The binding site on this isochorismatase from Clostridia poses a mixed chemical problem. Its helices and loops present oily leucine, isoleucine and phenylalanine side chains alongside positively charged lysines and arginines. A binder has to cover the greasy parts without burying charges that have no partner.

The target sequence is: MNKALLVIDVQRVFIGEGHHKLFDYREDLLSDINGIIEDNKDNTVIYIYNYMKRNFINKLAPFHMYENTFESEPAEALNIISDYKFVKYEGNAFSNPDLDKLLKEKGIDTVEVIGLDGGACVPMTALGAAEKGYKVIVNSKGTDTFKLRANRKRKLEKKLKELGAEFK

The starting design, an 80-residue helical minibinder, is: MEALLERFGVTDEEIEEMFRRAKLTEEEEEALYEAISPDLEALWEIAVLAEDGGIDEEDLPETKAALRRVLEKIKERARQ

Predicted complex (target, then binder):
Amino acid sequence: MNKALLVIDVQRVFIGEGHHKLFDYREDLLSDINGIIEDNKDNTVIYIYNYMKRNFINKLAPFHMYENTFESEPAEALNIISDYKFVKYEGNAFSNPDLDKLLKEKGIDTVEVIGLDGGACVPMTALGAAEKGYKVIVNSKGTDTFKLRANRKRKLEKKLKELGAEFK
Amino acid sequence: MEALLERFGVTDEEIEEMFRRAKLTEEEEEALYEAISPDLEALWEIAVLAEDGGIDEEDLPETKAALRRVLEKIKERARQ
Repeated sequence: MNKALLVIDVQRVFIGEGHHKLFDYREDLLSDINGIIEDNKDNTVIYIYNYMKRNFINKLAPFHMYENTFESEPAEALNIISDYKFVKYEGNAFSNPDLDKLLKEKGIDTVEVIGLDGGACVPMTALGAAEKGYKVIVNSKGTDTFKLRANRKRKLEKKLKELGAEFK
Repeated sequence: MEALLERFGVTDEEIEEMFRRAKLTEEEEEALYEAISPDLEALWEIAVLAEDGGIDEEDLPETKAALRRVLEKIKERARQ
């Protein structure tokens, strides 16, 4: 087994000191994420960051995360142990083709996902990995779900289970 | 949120035109955003629920009301 850990959207706007008031992820999530990163220090660890496109509709969003802004930076307390990072503008991190390219170059066969949101980008990226033929692990200790996404989480996780994803 | 606005026939180009006509200073734009921030939060929460595909704009009077309030505030600024 050659495993990569994907750390998804752990950014200042969502979590940590000074996060946006809309987001209320559990207090111990960053600590749990950092523990999982440490457990994977001998594996490939990849950081995924989401940006909003600068358009007028996004100007009307109640929070922002544009490229080159403080809000879009990695959470201050996030443990960064590798230089592998990819940017995305959609929920599925495999929308950036360089992610799959790196995974193939390293001979990765198994993808473990953690980060935010447990009802959006995390399971959407897990589905993207499954569709690309990777064995998928969703680590629930390293995720949390925005209060209004419970139904979406359930639907996406049902699809993941049908595709044989492991939940731990 | 983009998908929700598109259901009501609101495009990025339409919003751009409203801002362009308003010719707001940075201070005025901050004041606008502050004034409509509760409406933006309400719209965003509804858009998150709509991600499940179970919300129709015809069934959401609050969605229509919140969008209307936001659009009217932008239009008022565009009239100068």

All structures here are predicted, and the verdicts on binding come from computed assessments of those interfaces, not from measurements. Each variant carries mutations in the binder and is compared with the template, the best design so far.

## Variant 1: M1E and E51K

With M1E and E51K, the binder is predicted to bind much more weakly. No reliable pose emerges. In the template, M1 only grazes the target, while loop residue E51 forms a salt bridge with target R149 and rests against R152. Lysine would plausibly repel both arginines, though M1E may contribute too.

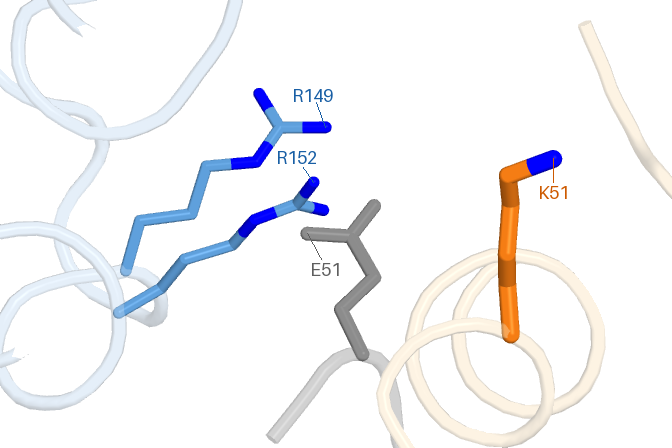
E51K laid onto the template's pose near target R149 and R152, with the old side chain gray, the new one orange and target residues blue. Only one of the repeated predictions is pictured each time, with dashes for its possible hydrogen bonds; a bond that most other predictions lack is treated as absent in the text.

## Variant 2: E51W

E51W underperforms badly in silico, with no convincing placement on the target. Tryptophan can stack against arginine, but it is bulky and cannot replace the salt bridge to target R149. This position seems to prefer a negative charge.

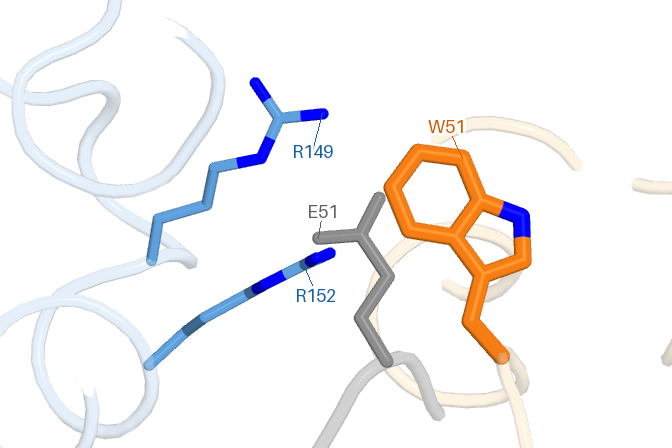
E51W superimposed on the template's pose beside target R149 and R152.

## Variant 3: D12A

D12A is predicted to bind more weakly. In helix 2, D12 touches target N55, F56 and I57 and hydrogen bonds to the backbone of the latter two. Alanine keeps only the I57 contact, probably costing the binder a polar anchor. Farther away, binder Y33 also loses its hydrogen bonds to the target backbone.

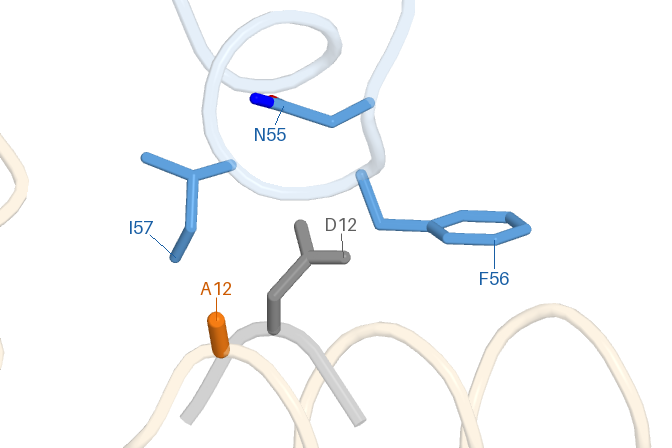
D12A next to target N55, F56 and I57.

## Variant 4: Y33T and E41Y

Together, these helix 3 mutations underperform in silico. Y33 hydrogen bonds to the backbone of target A61 and P62, whereas the shorter threonine only touches target L60. Y41 reaches additional aromatic residues, target F23, F63 and F146, but gives up the salt bridge to K21. The pose shifts, and the extra packing apparently cannot offset what is lost.

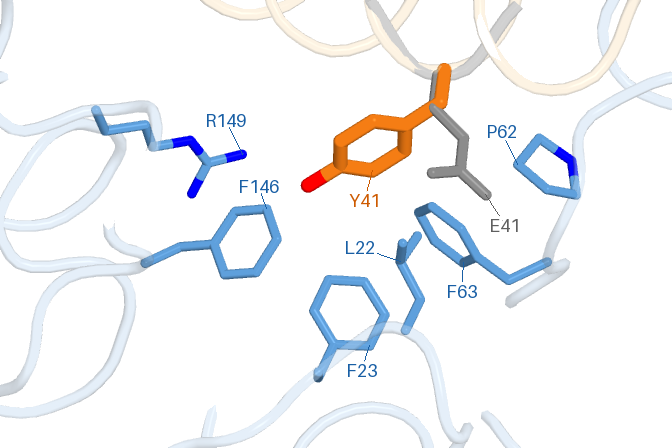
E41Y among target L22, F23, P62, F63 and F146, with the old binder laid onto the new pose.

## Variant 5: E45K and A78G

Predicted binding is about the same with E45K and A78G, so the template stays. Lysine at 45 lies against target L148 just as glutamate does, suggesting that this contact uses the side chain's hydrocarbon stem. Position 78, in helix 4, makes no lasting target contact either way.

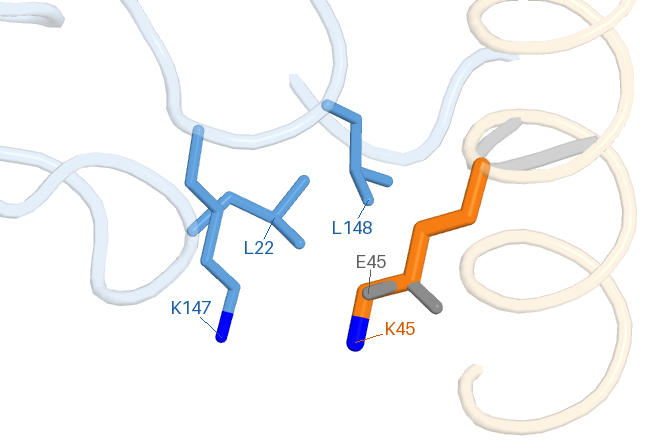
E45K near target L22, K147 and L148.

## Variant 6: L40F and V48S

The pairing of L40F and V48S is predicted to bind far more weakly. Its pose is unresolved. In helix 3 of the template, L40 meets target L60 and P62, and V48 sits against F146, L148 and R149. Phenylalanine may crowd the first spot, and serine may leave the second poorly covered.

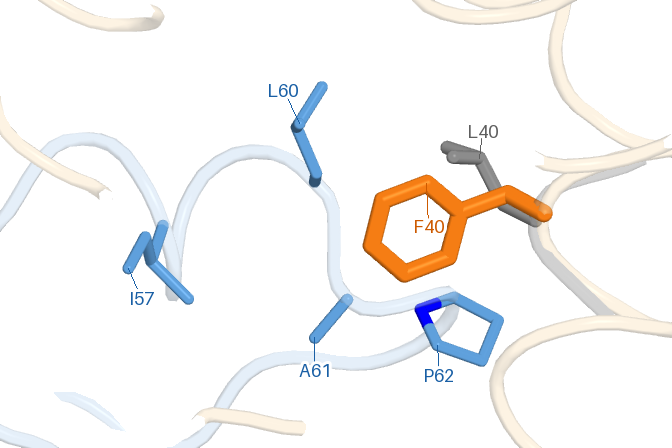
L40F overlaid on the template's pose near target L60, A61 and P62.

## Variant 7: E2L and I74E

E2L with I74E underperforms by a wide margin in silico and yields no dependable pose. E2 normally touches target I57, a reasonable neighbor for leucine. The likelier problem is replacing I74, which contacts the oily target L60, with a charge, but neither mutation is tested alone.

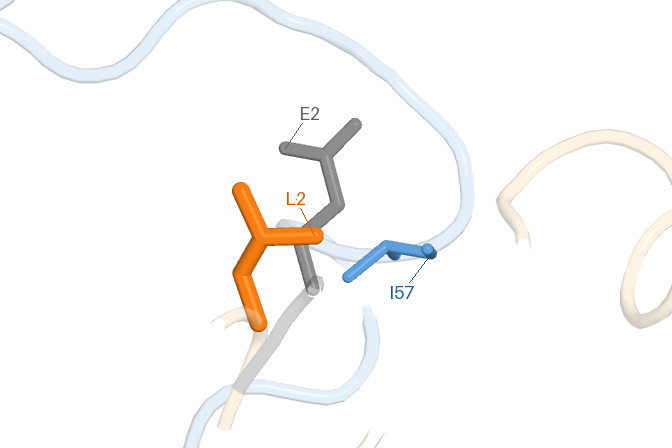
E2L beside target I57.

## Variant 8: I15Y and W44T

A binder carrying I15Y and W44T is predicted to bind much more weakly. Its placement is uncertain. The template's W44 spreads across target L22, F23, P62, F63 and F146, far more surface than threonine could cover. Tyrosine may also be too large where I15 nestles against target F56 and L60.

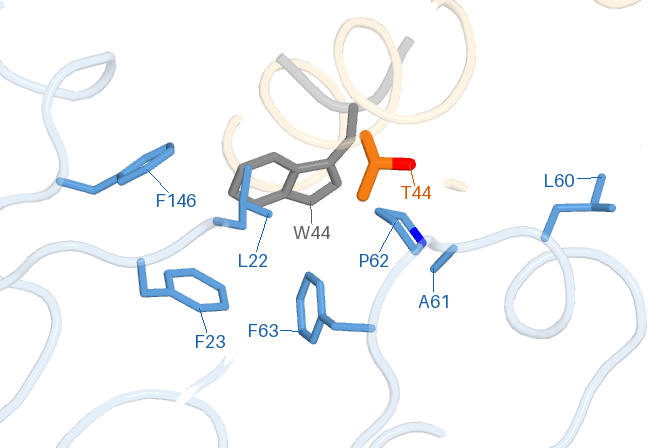
W44T facing target L22, F23, P62, F63 and F146.

## Variant 9: D52W

In silico, D52W underperforms severely, and no trustworthy complex forms. Loop residue D52 touches target N151 and R152 and hydrogen bonds to the backbone of R152. A large indole ring is probably a poor substitute in this polar, positively charged corner.

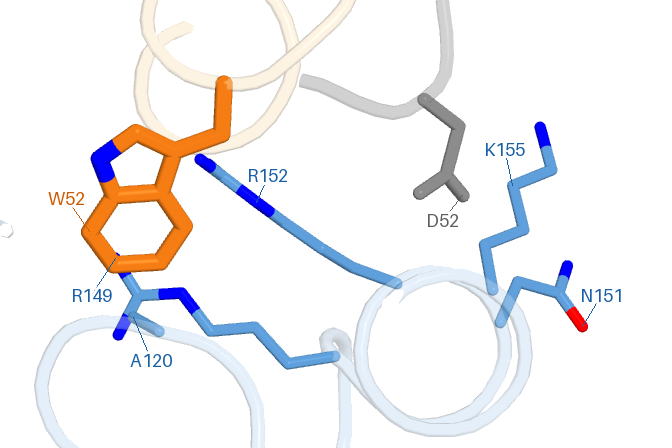
D52W placed on the template's pose near target R149, N151, R152 and K155.

## Variant 10: E41A

E41A alone is predicted to bind far more weakly. Again the pose is undetermined. Glutamate pairs its charged tip with target K21 and lays its stem against L22 and P62. Alanine is too short for either job. Tyrosine in variant 4 at least retains the packing, which may explain that milder setback.

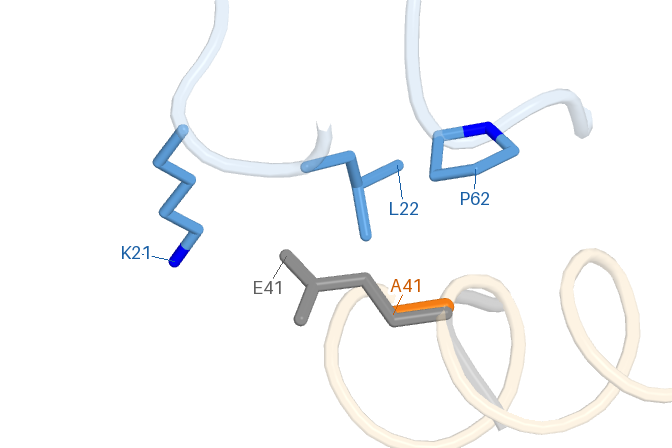
E41A laid onto the template's pose beside target K21, L22 and P62.

## Variant 11: L5F and D12E

L5F with D12E is predicted to bind more tightly and becomes the template. In helix 1, the larger F5 keeps leucine's contact with target I57 and also reaches L60. E12 keeps aspartate's packing and its hydrogen bond to the target F56 backbone, but loses the one to I57. Broader hydrophobic coverage is a plausible explanation, although the two mutations are not separated.

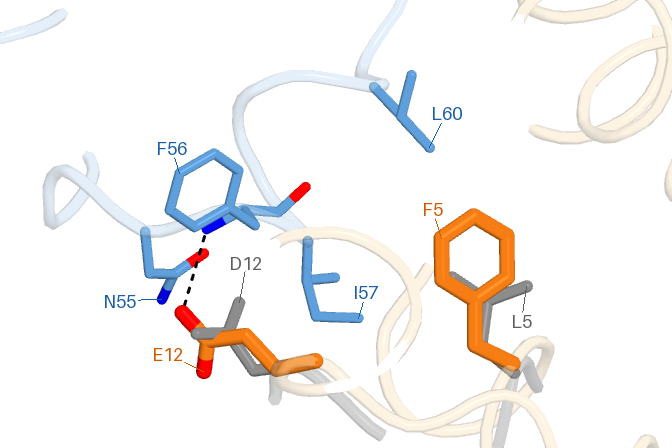
L5F and D12E around target N55, F56, I57 and L60.

## Variant 12: E12L

E12L falls far behind the new template in silico. Like alanine earlier, leucine touches only target I57 and cannot hydrogen bond through its side chain. Binder I15 also loses target F56, while binder V70 and I74 lose target L60. Despite its oily neighbors, position 12 appears to need a hydrogen bond acceptor.

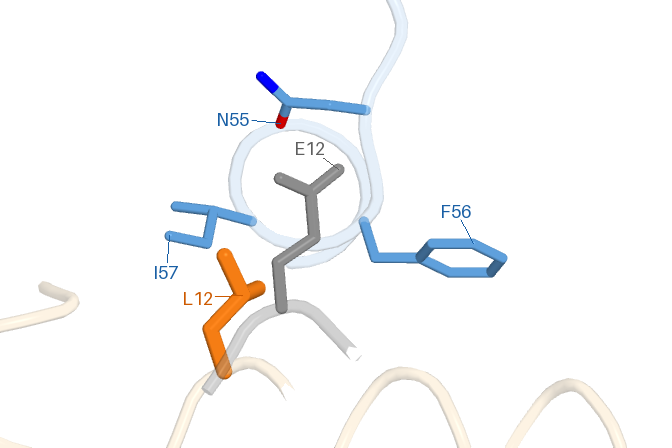
E12L alongside target N55, F56 and I57.

## Variant 13: E16D

The E16D variant is predicted to bind much more weakly. Glutamate in helix 2 leans on target F56, but aspartate, one carbon shorter, scarcely reaches it. Binder E12 loses its packing and hydrogen bond with F56 as well, and new hydrogen bonds to target N55 and N151 do not compensate. Reach seems to matter even when charge is preserved.

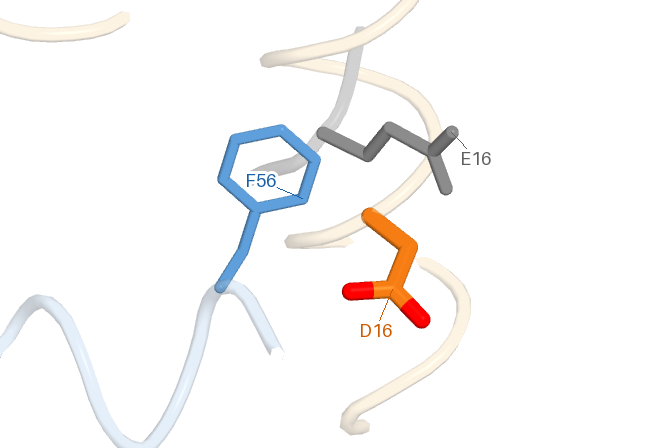
E16D near target F56.

## Variant 14: E12D and E45K

Combining E12D and E45K outperforms the template in silico, and both are carried forward. The restored D12 again hydrogen bonds to the backbone of target F56 and I57, while K45 maintains the contact with target L148. Binder M1 settles against target L60 and A61, and binder E2 hydrogen bonds to target N55. Since E45K is part of an unchanged result in variant 5, aspartate may be the larger contributor, but that remains an inference.

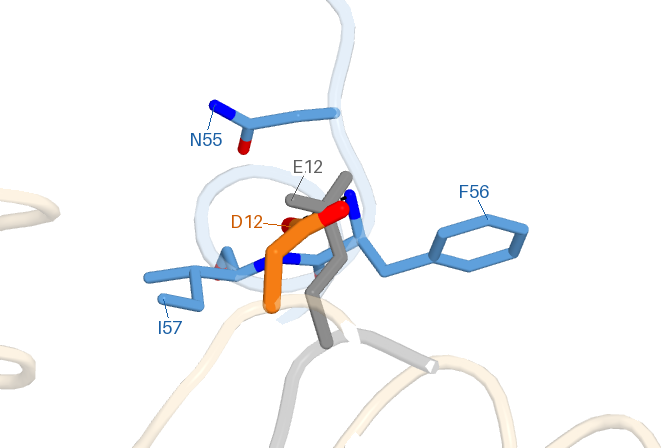
E12D beside target N55, F56 and I57.

## Variant 15: E16Q

With E16Q, the design is predicted to bind more weakly. Glutamine matches glutamate's length and still touches target F56, so the contacts do not explain the drop. Negative charge may help near this basic surface, in which case position 16 needs both reach and charge.

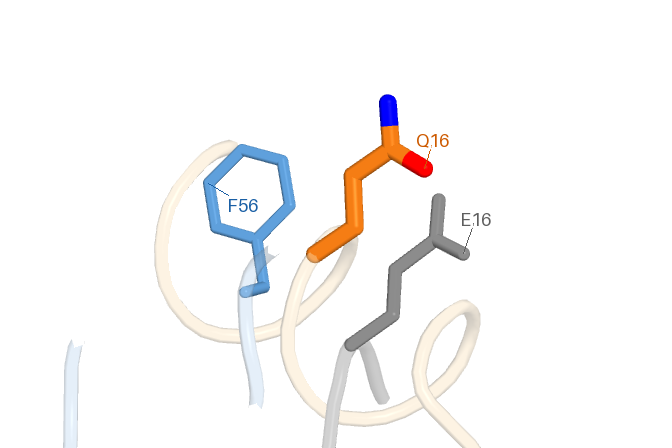
E16Q next to target F56.

## Variant 16: E28Q

E28Q outperforms the template in silico and replaces it. This helix 3 position has no persistent target contact before or after the mutation. Removing a charge could affect the binder's own helices, but the contacts offer no explanation.

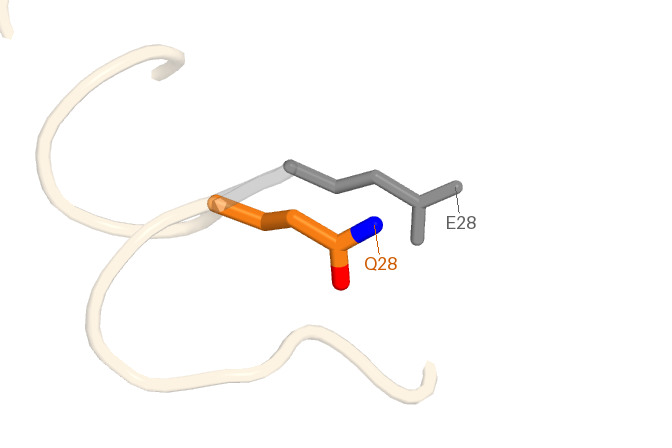
E28Q, with no target residue close enough to be drawn.

## Variant 17: M18Y and E51Y

The M18Y and E51Y variant is predicted to bind far more weakly. M18, in helix 2, touches target L60, whereas tyrosine makes no stable contact. Y51 meets target M124 and R152, with a backbone hydrogen bond to the latter, but forfeits the salt bridges E51 now makes with R149 and R152. That echoes the earlier trouble at position 51, though M18Y may share the blame.

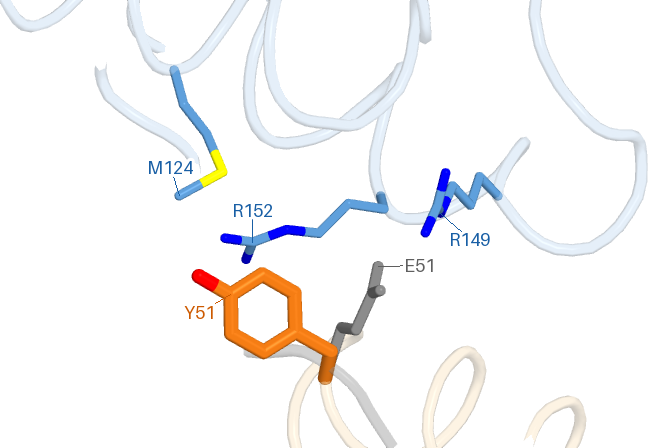
E51Y near target M124, R149 and R152.

## What this target wants

The best design is variant 16, which differs from the start by L5F, E28Q and E45K: MEALFERFGVTDEEIEEMFRRAKLTEEQEEALYEAISPDLEALWKIAVLAEDGGIDEEDLPETKAALRRVLEKIKERARQ

Its interface is modelled with confidence, and it is predicted to bind much more tightly than the starting design.

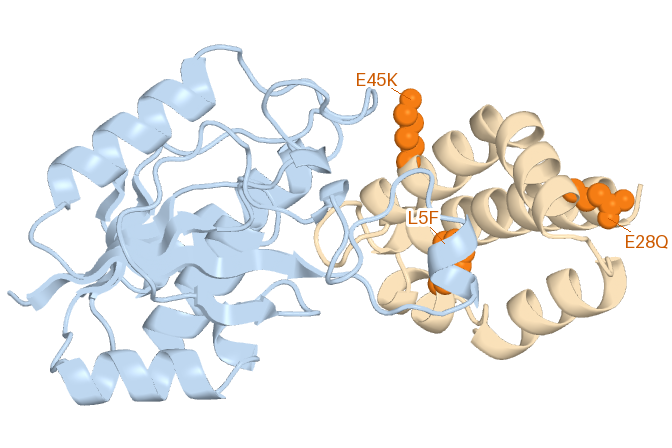
The final complex, with the target pale blue, the binder pale orange and side chains that differ from the start as orange spheres.

The predictions favor hydrophobic cover over two patches. Binder F5, I15, M18, F19, L40 and L43 surround target F56, I57 and L60. Binder W44 spans the aromatic patch of target F23, F63 and F146, with binder V48 and L49 extending the cover to target L148. Evidence for these individual side chains is limited, because those tested are mutated only in pairs.

The clearest preferences are for well-placed acids: D12 for the target backbone at F56 and I57, E16 to reach target F56, E41 for target K21, and E51 for target R149 and R152. Binder D52 suits the polar corner beside target R152. Binder Y33 hydrogen bonds to the target A61 backbone, and untested E29 and D56 pair with target K59 and K155. Position 45 accepts either charge.

The predictions argue against nonpolar side chains at binder position 12, shortening or neutralizing E16, trimming E41, and putting bulky aromatics at 51 or 52.